The starting design was a 112-residue nanobody (VHH) modelled against a thiol-disulfide isomerase from Tsukamurella. It sat across strand, loop and helix residues of the target, using its framework as well as all three CDR loops. All structures and binding effects described here were computed, not measured.

Target sequence: MAVITLLTREGCGMCARAHDELTALRAEVPFDYEQVDVDAPGNTELRGEYGDMLPVVLLDGSTHSYWEVDVRRLRADLAT

Starting nanobody: EVQLVESGGGLVQAGGSLRLSCVASGITSSSSIMAWYRQPPGNERDWVATILGDRTFYADSVKGRFTVSRDNAKNTLYLQMNSLEPEDTATYYCWDTAKGIWGQGTLVTVSS

Co-folded model of the target and the binder:
Amino acid sequence: MAVITLLTREGCGMCARAHDELTALRAEVPFDYEQVDVDAPGNTELRGEYGDMLPVVLLDGSTHSYWEVDVRRLRADLAT
Amino acid sequence: EVQLVESGGGLVQAGGSLRLSCVASGITSSSSIMAWYRQPPGNERDWVATILGDRTFYADSVKGRFTVSRDNAKNTLYLQMNSLEPEDTATYYCWDTAKGIWGQGTLVTVSS
Repeated sequence: MAVITLLTREGCGMCARAHDELTALRAEVPFDYEQVDVDAPGNTELRGEYGDMLPVVLLDGSTHSYWEVDVRRLRADLAT
Repeated sequence: EVQLVESGGGLVQAGGSLRLSCVASGITSSSSIMAWYRQPPGNERDWVATILGDRTFYADSVKGRFTVSRDNAKNTLYLQMNSLEPEDTATYYCWDTAKGIWGQGTLVTVSS
């Protein structure tokens, strides 16, 4: 089963919207879903790499989109 | 309850090698992004390496000497440590980025 990872931060409005979009998509297409708070104590390298591009969506560990969820493309990629 | 259990630490002479393992146990598998940290005696935990899909990232102090990898079938994270130096002496911890949990740690001592 595919894994979608959302890199996120507290108080990020675009991150909250991305979460809502992914939650809605998950009702249609099954995938494992995890969220990673880039400000958590053990995530300093992720914060350095991605902190200015949030939200970041990873599909099976590969960067899929920055700042947004590309729902159409993500749906197509999950279908294959 | 999910737990991370590190193993493979021990005493090794400078120039030697060790391979650390971190096994995730419990109902759920480890997260897609995992990391290794280390805590030298009397110091803070320092980032060592992160694995994110097929990409790997390393602290400058370990680049070229350490390799992080994982076996998803075994739910196990590895750290291969080569060309060890006394400054690598630390307790090594694995970190699950999404679950926000640490392992118990495994001690690595590198003697000169």

Numbering runs sequentially along each chain and follows no antibody scheme. In CDR1, S32 hydrogen-bonded to target T5 and E34, while I33 rested on target L46. In CDR2, L52 lay against target Y50, L58 and G61, and R55 hydrogen-bonded to that same Y50. CDR3 residues W95, T97 and A98 covered target G42, N43, V36, L46 and E34 between them. From the framework, Y37 and W102 met target G42, and W47 leaned on target E45.

## Mutant 1: T97R

T97R replaced a CDR3 threonine that nestled against target V36, N43 and L46, with a backbone hydrogen bond to N43. If this edit was introduced, binding was predicted to weaken sharply. The mutant could not be placed on the target with confidence. A long, charged arginine probably fitted poorly in a space that had suited threonine.

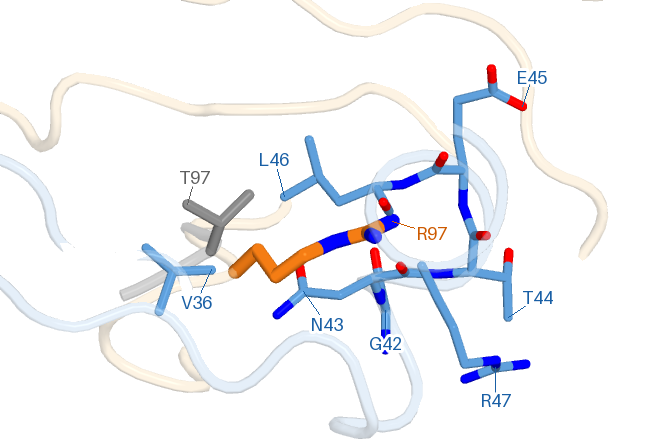
T97R laid onto the earlier pose near target V36, N43 and L46, with the old side chain gray, the new one orange and target residues blue. Only one of the repeated predictions is pictured each time, with dashes for its possible hydrogen bonds; only those that persist from model to model count as bonds in the text.

## Mutant 2: S31A/A98V

S31A/A98V changed a CDR1 serine that grazed target E34 and a CDR3 alanine that sat against it. Under these edits, predicted binding was worse. A31 still grazed E34 and V98 still sat against it, so the contacts did not explain the decline.

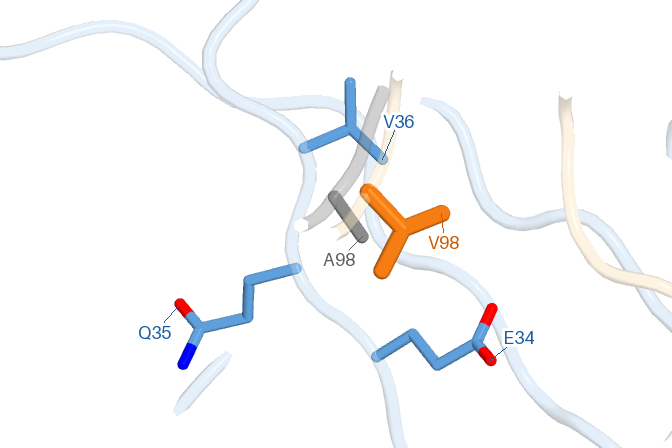
A98V beside target E34, Q35 and V36.

## Mutant 3: G53A/T97V

G53A/T97V added a methyl group to a CDR2 glycine near target D60 and G61, and removed the hydroxyl from the threonine beside target V36, N43 and L46. Versus the running best, still the starting design, the mutant was expected to bind worse.

A53 gained packing and a backbone hydrogen bond with target G61, but V97 kept only target V36, and binder W95 lost its packing against target N43. Valine resembles threonine in shape, so lost polarity beside the asparagine was a plausible cause, although the two edits were not separated.

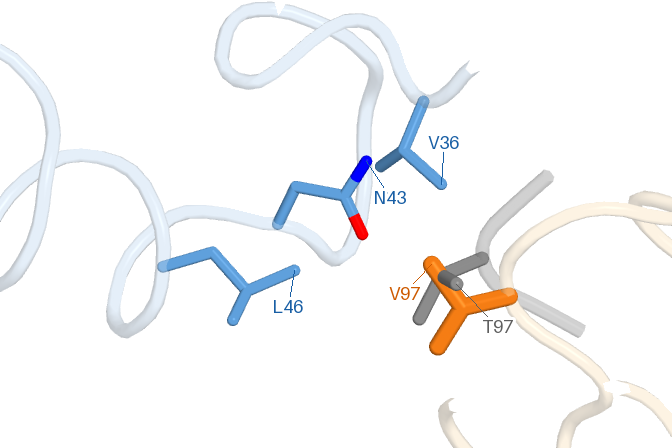
T97V among target V36, N43 and L46.

## Mutant 4: S31E/F57A

S31E/F57A put an acid in place of the serine skirting target E34 and cut back a CDR2 phenylalanine that had no consistent target contact. If both were introduced, the model predicted much weaker binding. No reliable pose emerged. Repulsion between E31 and target E34 or D60 was one possibility, and loss of the support that F57 gave its own loop was another.

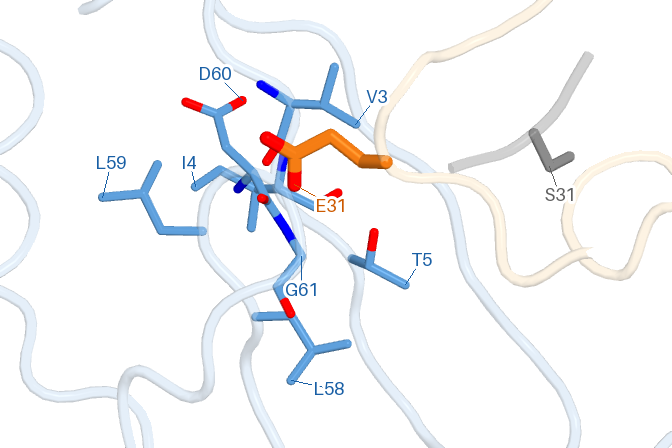
S31E laid onto the earlier pose near target V3, T5, D60 and G61.

## Mutant 5: F57L

F57L exchanged the same phenylalanine, which had no steady partner on the target, for a smaller aliphatic side chain. Under F57L, predicted binding was far better, and this mutant became the running best.

L57 only brushed target E49, and binder L52 lost its packing with target L58 and G61. The gain belonged to this single edit, yet the contacts offered no clear reason for it.

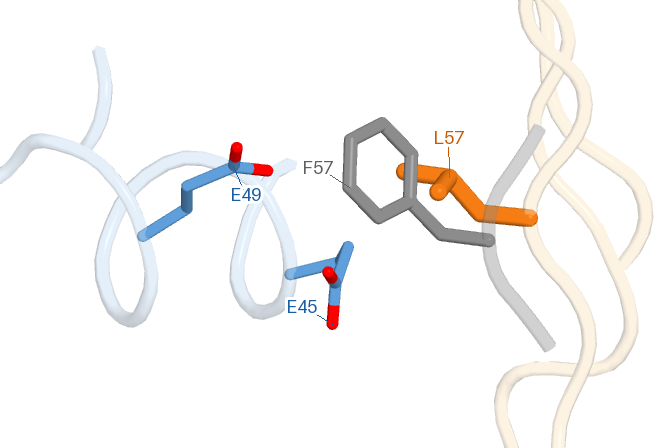
F57L near target E45 and E49.

## Mutant 6: G53A/T97S

On the F57L background, G53A/T97S altered the glycine near target D60 and G61 and the threonine against target V36, N43 and L46. Versus the running best, it was predicted to bind better, and both edits were carried forward.

A53 settled against target G61. S97 gave up threonine's packing but kept the backbone hydrogen bond to target N43 and added one from its side chain. The contrast with G53A/T97V suggested that a hydroxyl was useful here, though the two mutants also differed at position 57.

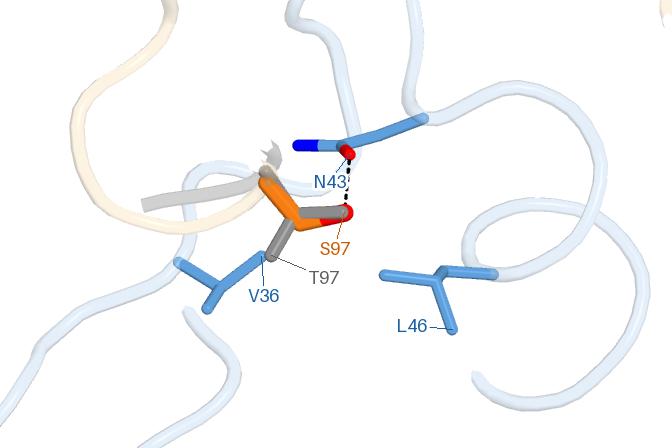
T97S beside target V36, N43 and L46.

## Mutant 7: I33L/S97R

I33L/S97R changed the isoleucine resting on target L46 and the serine bonded to target N43. If the pair was introduced, binding was expected to weaken greatly.

L33 shifted to target V36. R97 looked well supplied, with hydrogen bonds to target G42 and N43, a salt bridge to E45 and packing against L46. Meanwhile, binder S32 lost its hydrogen bonds to target E34. Making room for arginine may have disturbed CDR1, a reminder to judge new contacts alongside those lost elsewhere.

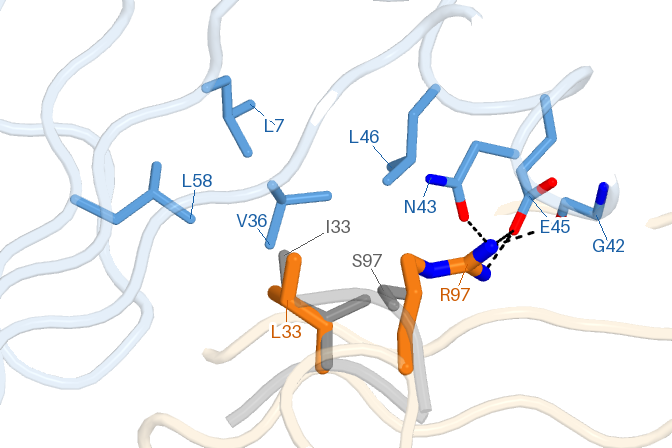
S97R and I33L with target V36, G42, N43, E45 and L46.

## Mutant 8: A53L/S97T

A53L/S97T enlarged the alanine lying on target G61 and restored threonine where serine bonded to target N43. Under these edits, computed binding was worse.

L53 lay against target D60. T97 recovered its earlier packing but lacked the side-chain hydrogen bond to target N43, and binder I33 came away from target L46. Either the missing bond or the added bulk at 53 could have been responsible.

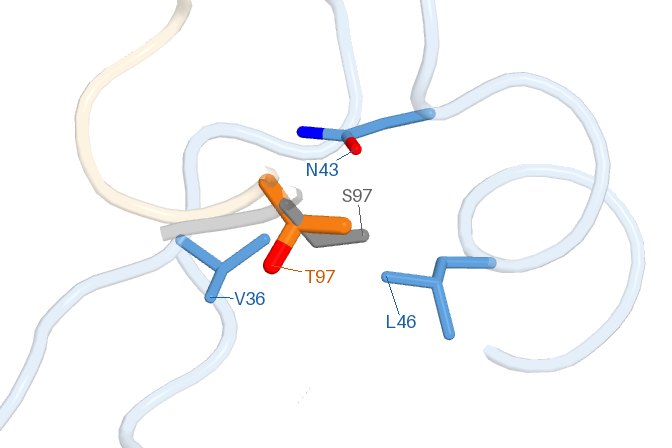
S97T next to target V36, N43 and L46.

## Mutant 9: I33K

I33K put lysine in place of the CDR1 isoleucine that touched target L46. Versus the running best, it was predicted to bind far worse. Its placement was too uncertain for contacts to be read. The likely problem was a charge forced against a hydrophobic patch, where shedding water is costly.

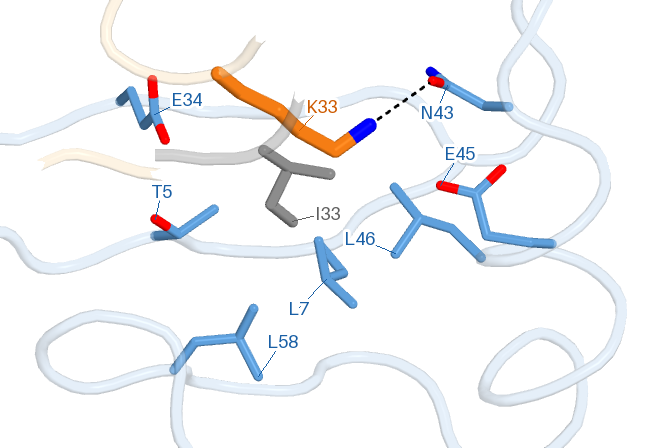
I33K with target T5, L7, E34, L46 and L58.

## Mutant 10: S32P/D54L

S32P/D54L replaced a serine hydrogen-bonded to target T5 and E34 and an aspartate that, in the running best, hydrogen-bonded to target S62. If these edits were made, predicted binding fell steeply.

P32 rested on target V3 and L54 only skimmed target S62, so the hydrogen bonds at both positions were gone. Proline has neither a hydroxyl nor a backbone NH, which probably made it a poor partner for the target's strands.

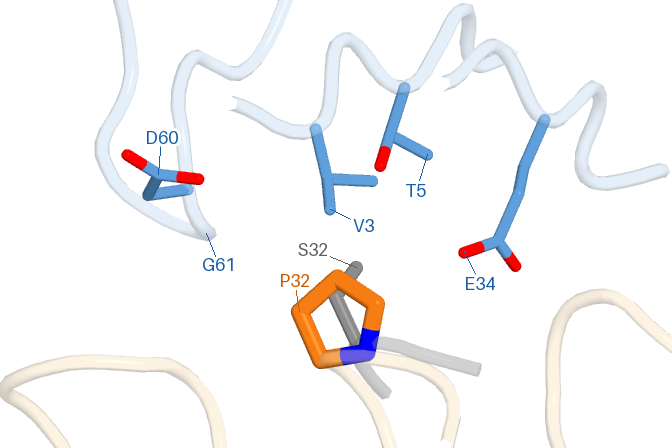
S32P near target V3, T5 and E34.

## Mutant 11: S31N/S97R

S31N/S97R changed the serine at the fringe of target E34 and the serine bonded to target N43. Under this pair, modelled binding was far worse. There was no trustworthy pose to inspect. Arginine was the likelier cause, since it had been damaging on its own in T97R.

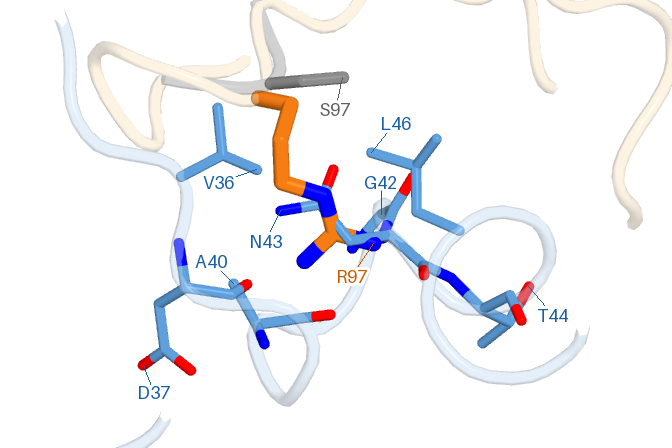
S97R laid onto the earlier pose near target V36, G42, N43 and L46.

## Mutant 12: S32P/A98V

S32P/A98V altered the serine bonded to target T5 and E34 and the alanine resting on E34. Versus the running best, the mutant was expected to bind far worse.

V98 reached target V36 as well as E34, but P32 made only glancing contacts. Binder W95 and W102 also lost their packing with target A40 and P41, respectively. The extra hydrophobic contact apparently could not offset these losses.

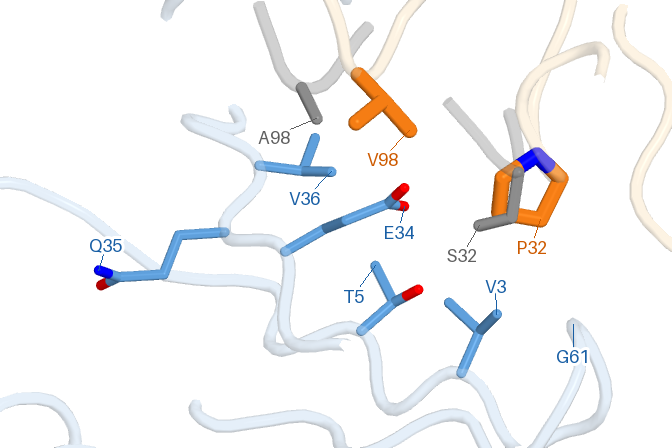
S32P and A98V with target T5, E34, V36 and G61.

## Mutant 13: T50I

T50I changed a binder CDR2 threonine that lightly touched target E45. If it was introduced, binding was predicted to weaken severely. The model found no dependable pose. A larger, nonpolar side chain may have crowded the glutamate or deprived it of a polar neighbour. Light contact had not meant that the position was free to vary.

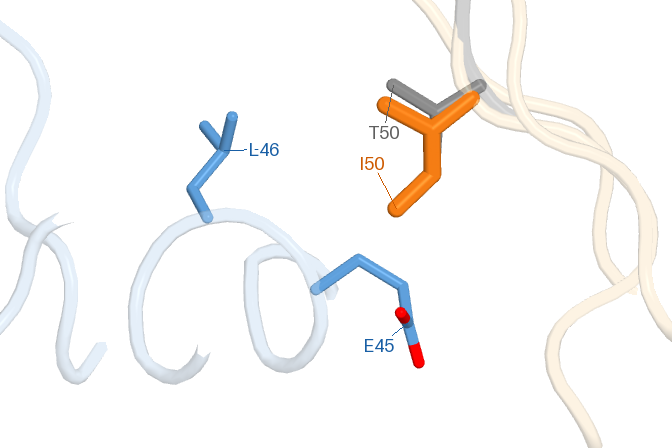
T50I laid onto the earlier pose beside target E45 and L46.

## Mutant 14: S30L/I33T

S30L/I33T edited a CDR1 serine with no regular target contact and the isoleucine on target L46. Under these edits, predicted binding was better, and both joined the running best.

T33 hydrogen-bonded to target E34 through both backbone and side chain and lay against target V36, while L30 found no steady partner. Binder S32 lost its side-chain bonds, L52 took over target L46, A53 reached target V3, and D54 came close to the like-charged target D60. The new bonds pointed to T33 as the likelier contributor, but it was not tested alone.

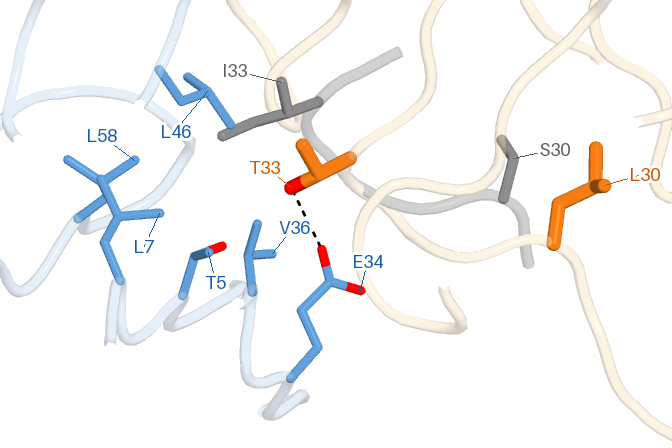
I33T and S30L with target T5, E34, V36 and L46.

## Mutant 15: D54R/S97Y

D54R/S97Y reversed the charge next to target D60 and put an aromatic ring where serine bonded to target N43. Versus the running best, it was computed to bind far worse.

R54 formed a salt bridge with target D60. Y97 pressed on target V36, N43 and L46 without serine's hydrogen bonds, and binder T33 and W95 both lost packing. Bulk at 97 probably outweighed any benefit of the salt bridge.

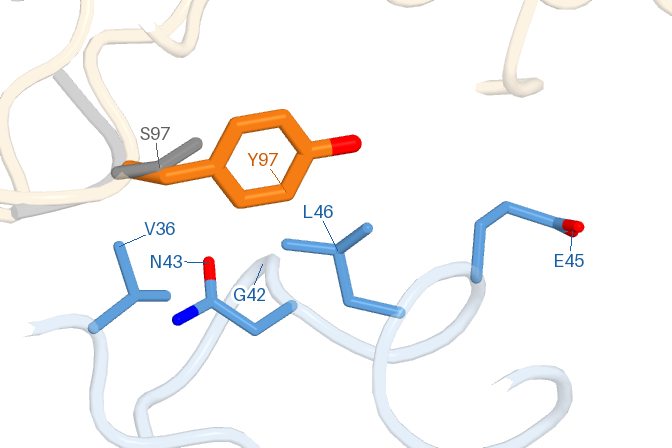
S97Y among target V36, N43 and L46.

## Mutant 16: S31L/S32P

S31L/S32P replaced one serine that grazed target E34 and another that retained a backbone hydrogen bond to it. If both were introduced, binding was expected to weaken.

L31 remained peripheral. P32 lay against target V3 and E34 without the hydrogen bond, and target V36 now touched binder S97 instead of T33. The lost backbone bond was again a plausible cost.

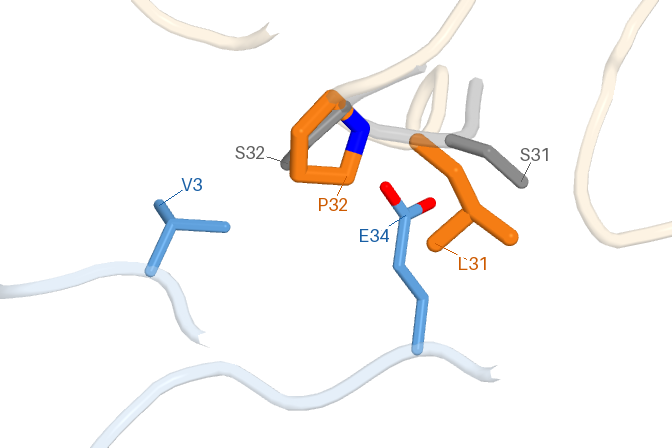
S32P and S31L beside target V3 and E34.

## The final design

The best design was mutant 14, carrying S30L/I33T/G53A/F57L/T97S relative to the start. It had a confidently modelled interface and was predicted to bind far better than the starting nanobody.

Final sequence: EVQLVESGGGLVQAGGSLRLSCVASGITSLSSTMAWYRQPPGNERDWVATILADRTLYADSVKGRFTVSRDNAKNTLYLQMNSLEPEDTATYYCWDSAKGIWGQGTLVTVSS

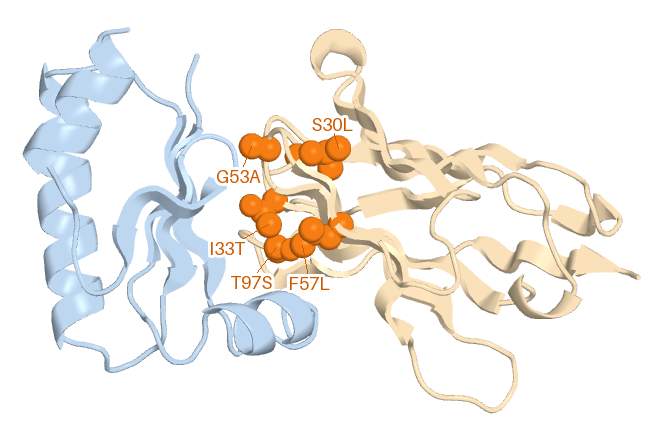
The whole final complex, with the target pale blue, the binder pale orange and side chains that differ from the start as orange spheres.

## What this target wants

The predictions favored small polar side chains facing target E34 and N43: serine at binder position 32, threonine at 33 and serine at 97. Aromatic Y37, W95 and W102 surrounded the target's A40 to N43 loop, while W47, L52 and R55 met its helix at E45, L46 and Y50. Those six binder residues were never edited, so their importance was inferred from contacts alone. Leucine was preferred to phenylalanine at 57, the only gain traced to a single edit, and alanine suited 53.

The predictions argued most directly against arginine at 97, lysine at 33 and isoleucine at 50. Proline at 32 and valine or tyrosine at 97 also appeared only in poorer mutants, though always with a second edit. Overall, they favored keeping the hydrogen bonds to target E34 and N43 over trading them for bulk or new salt bridges.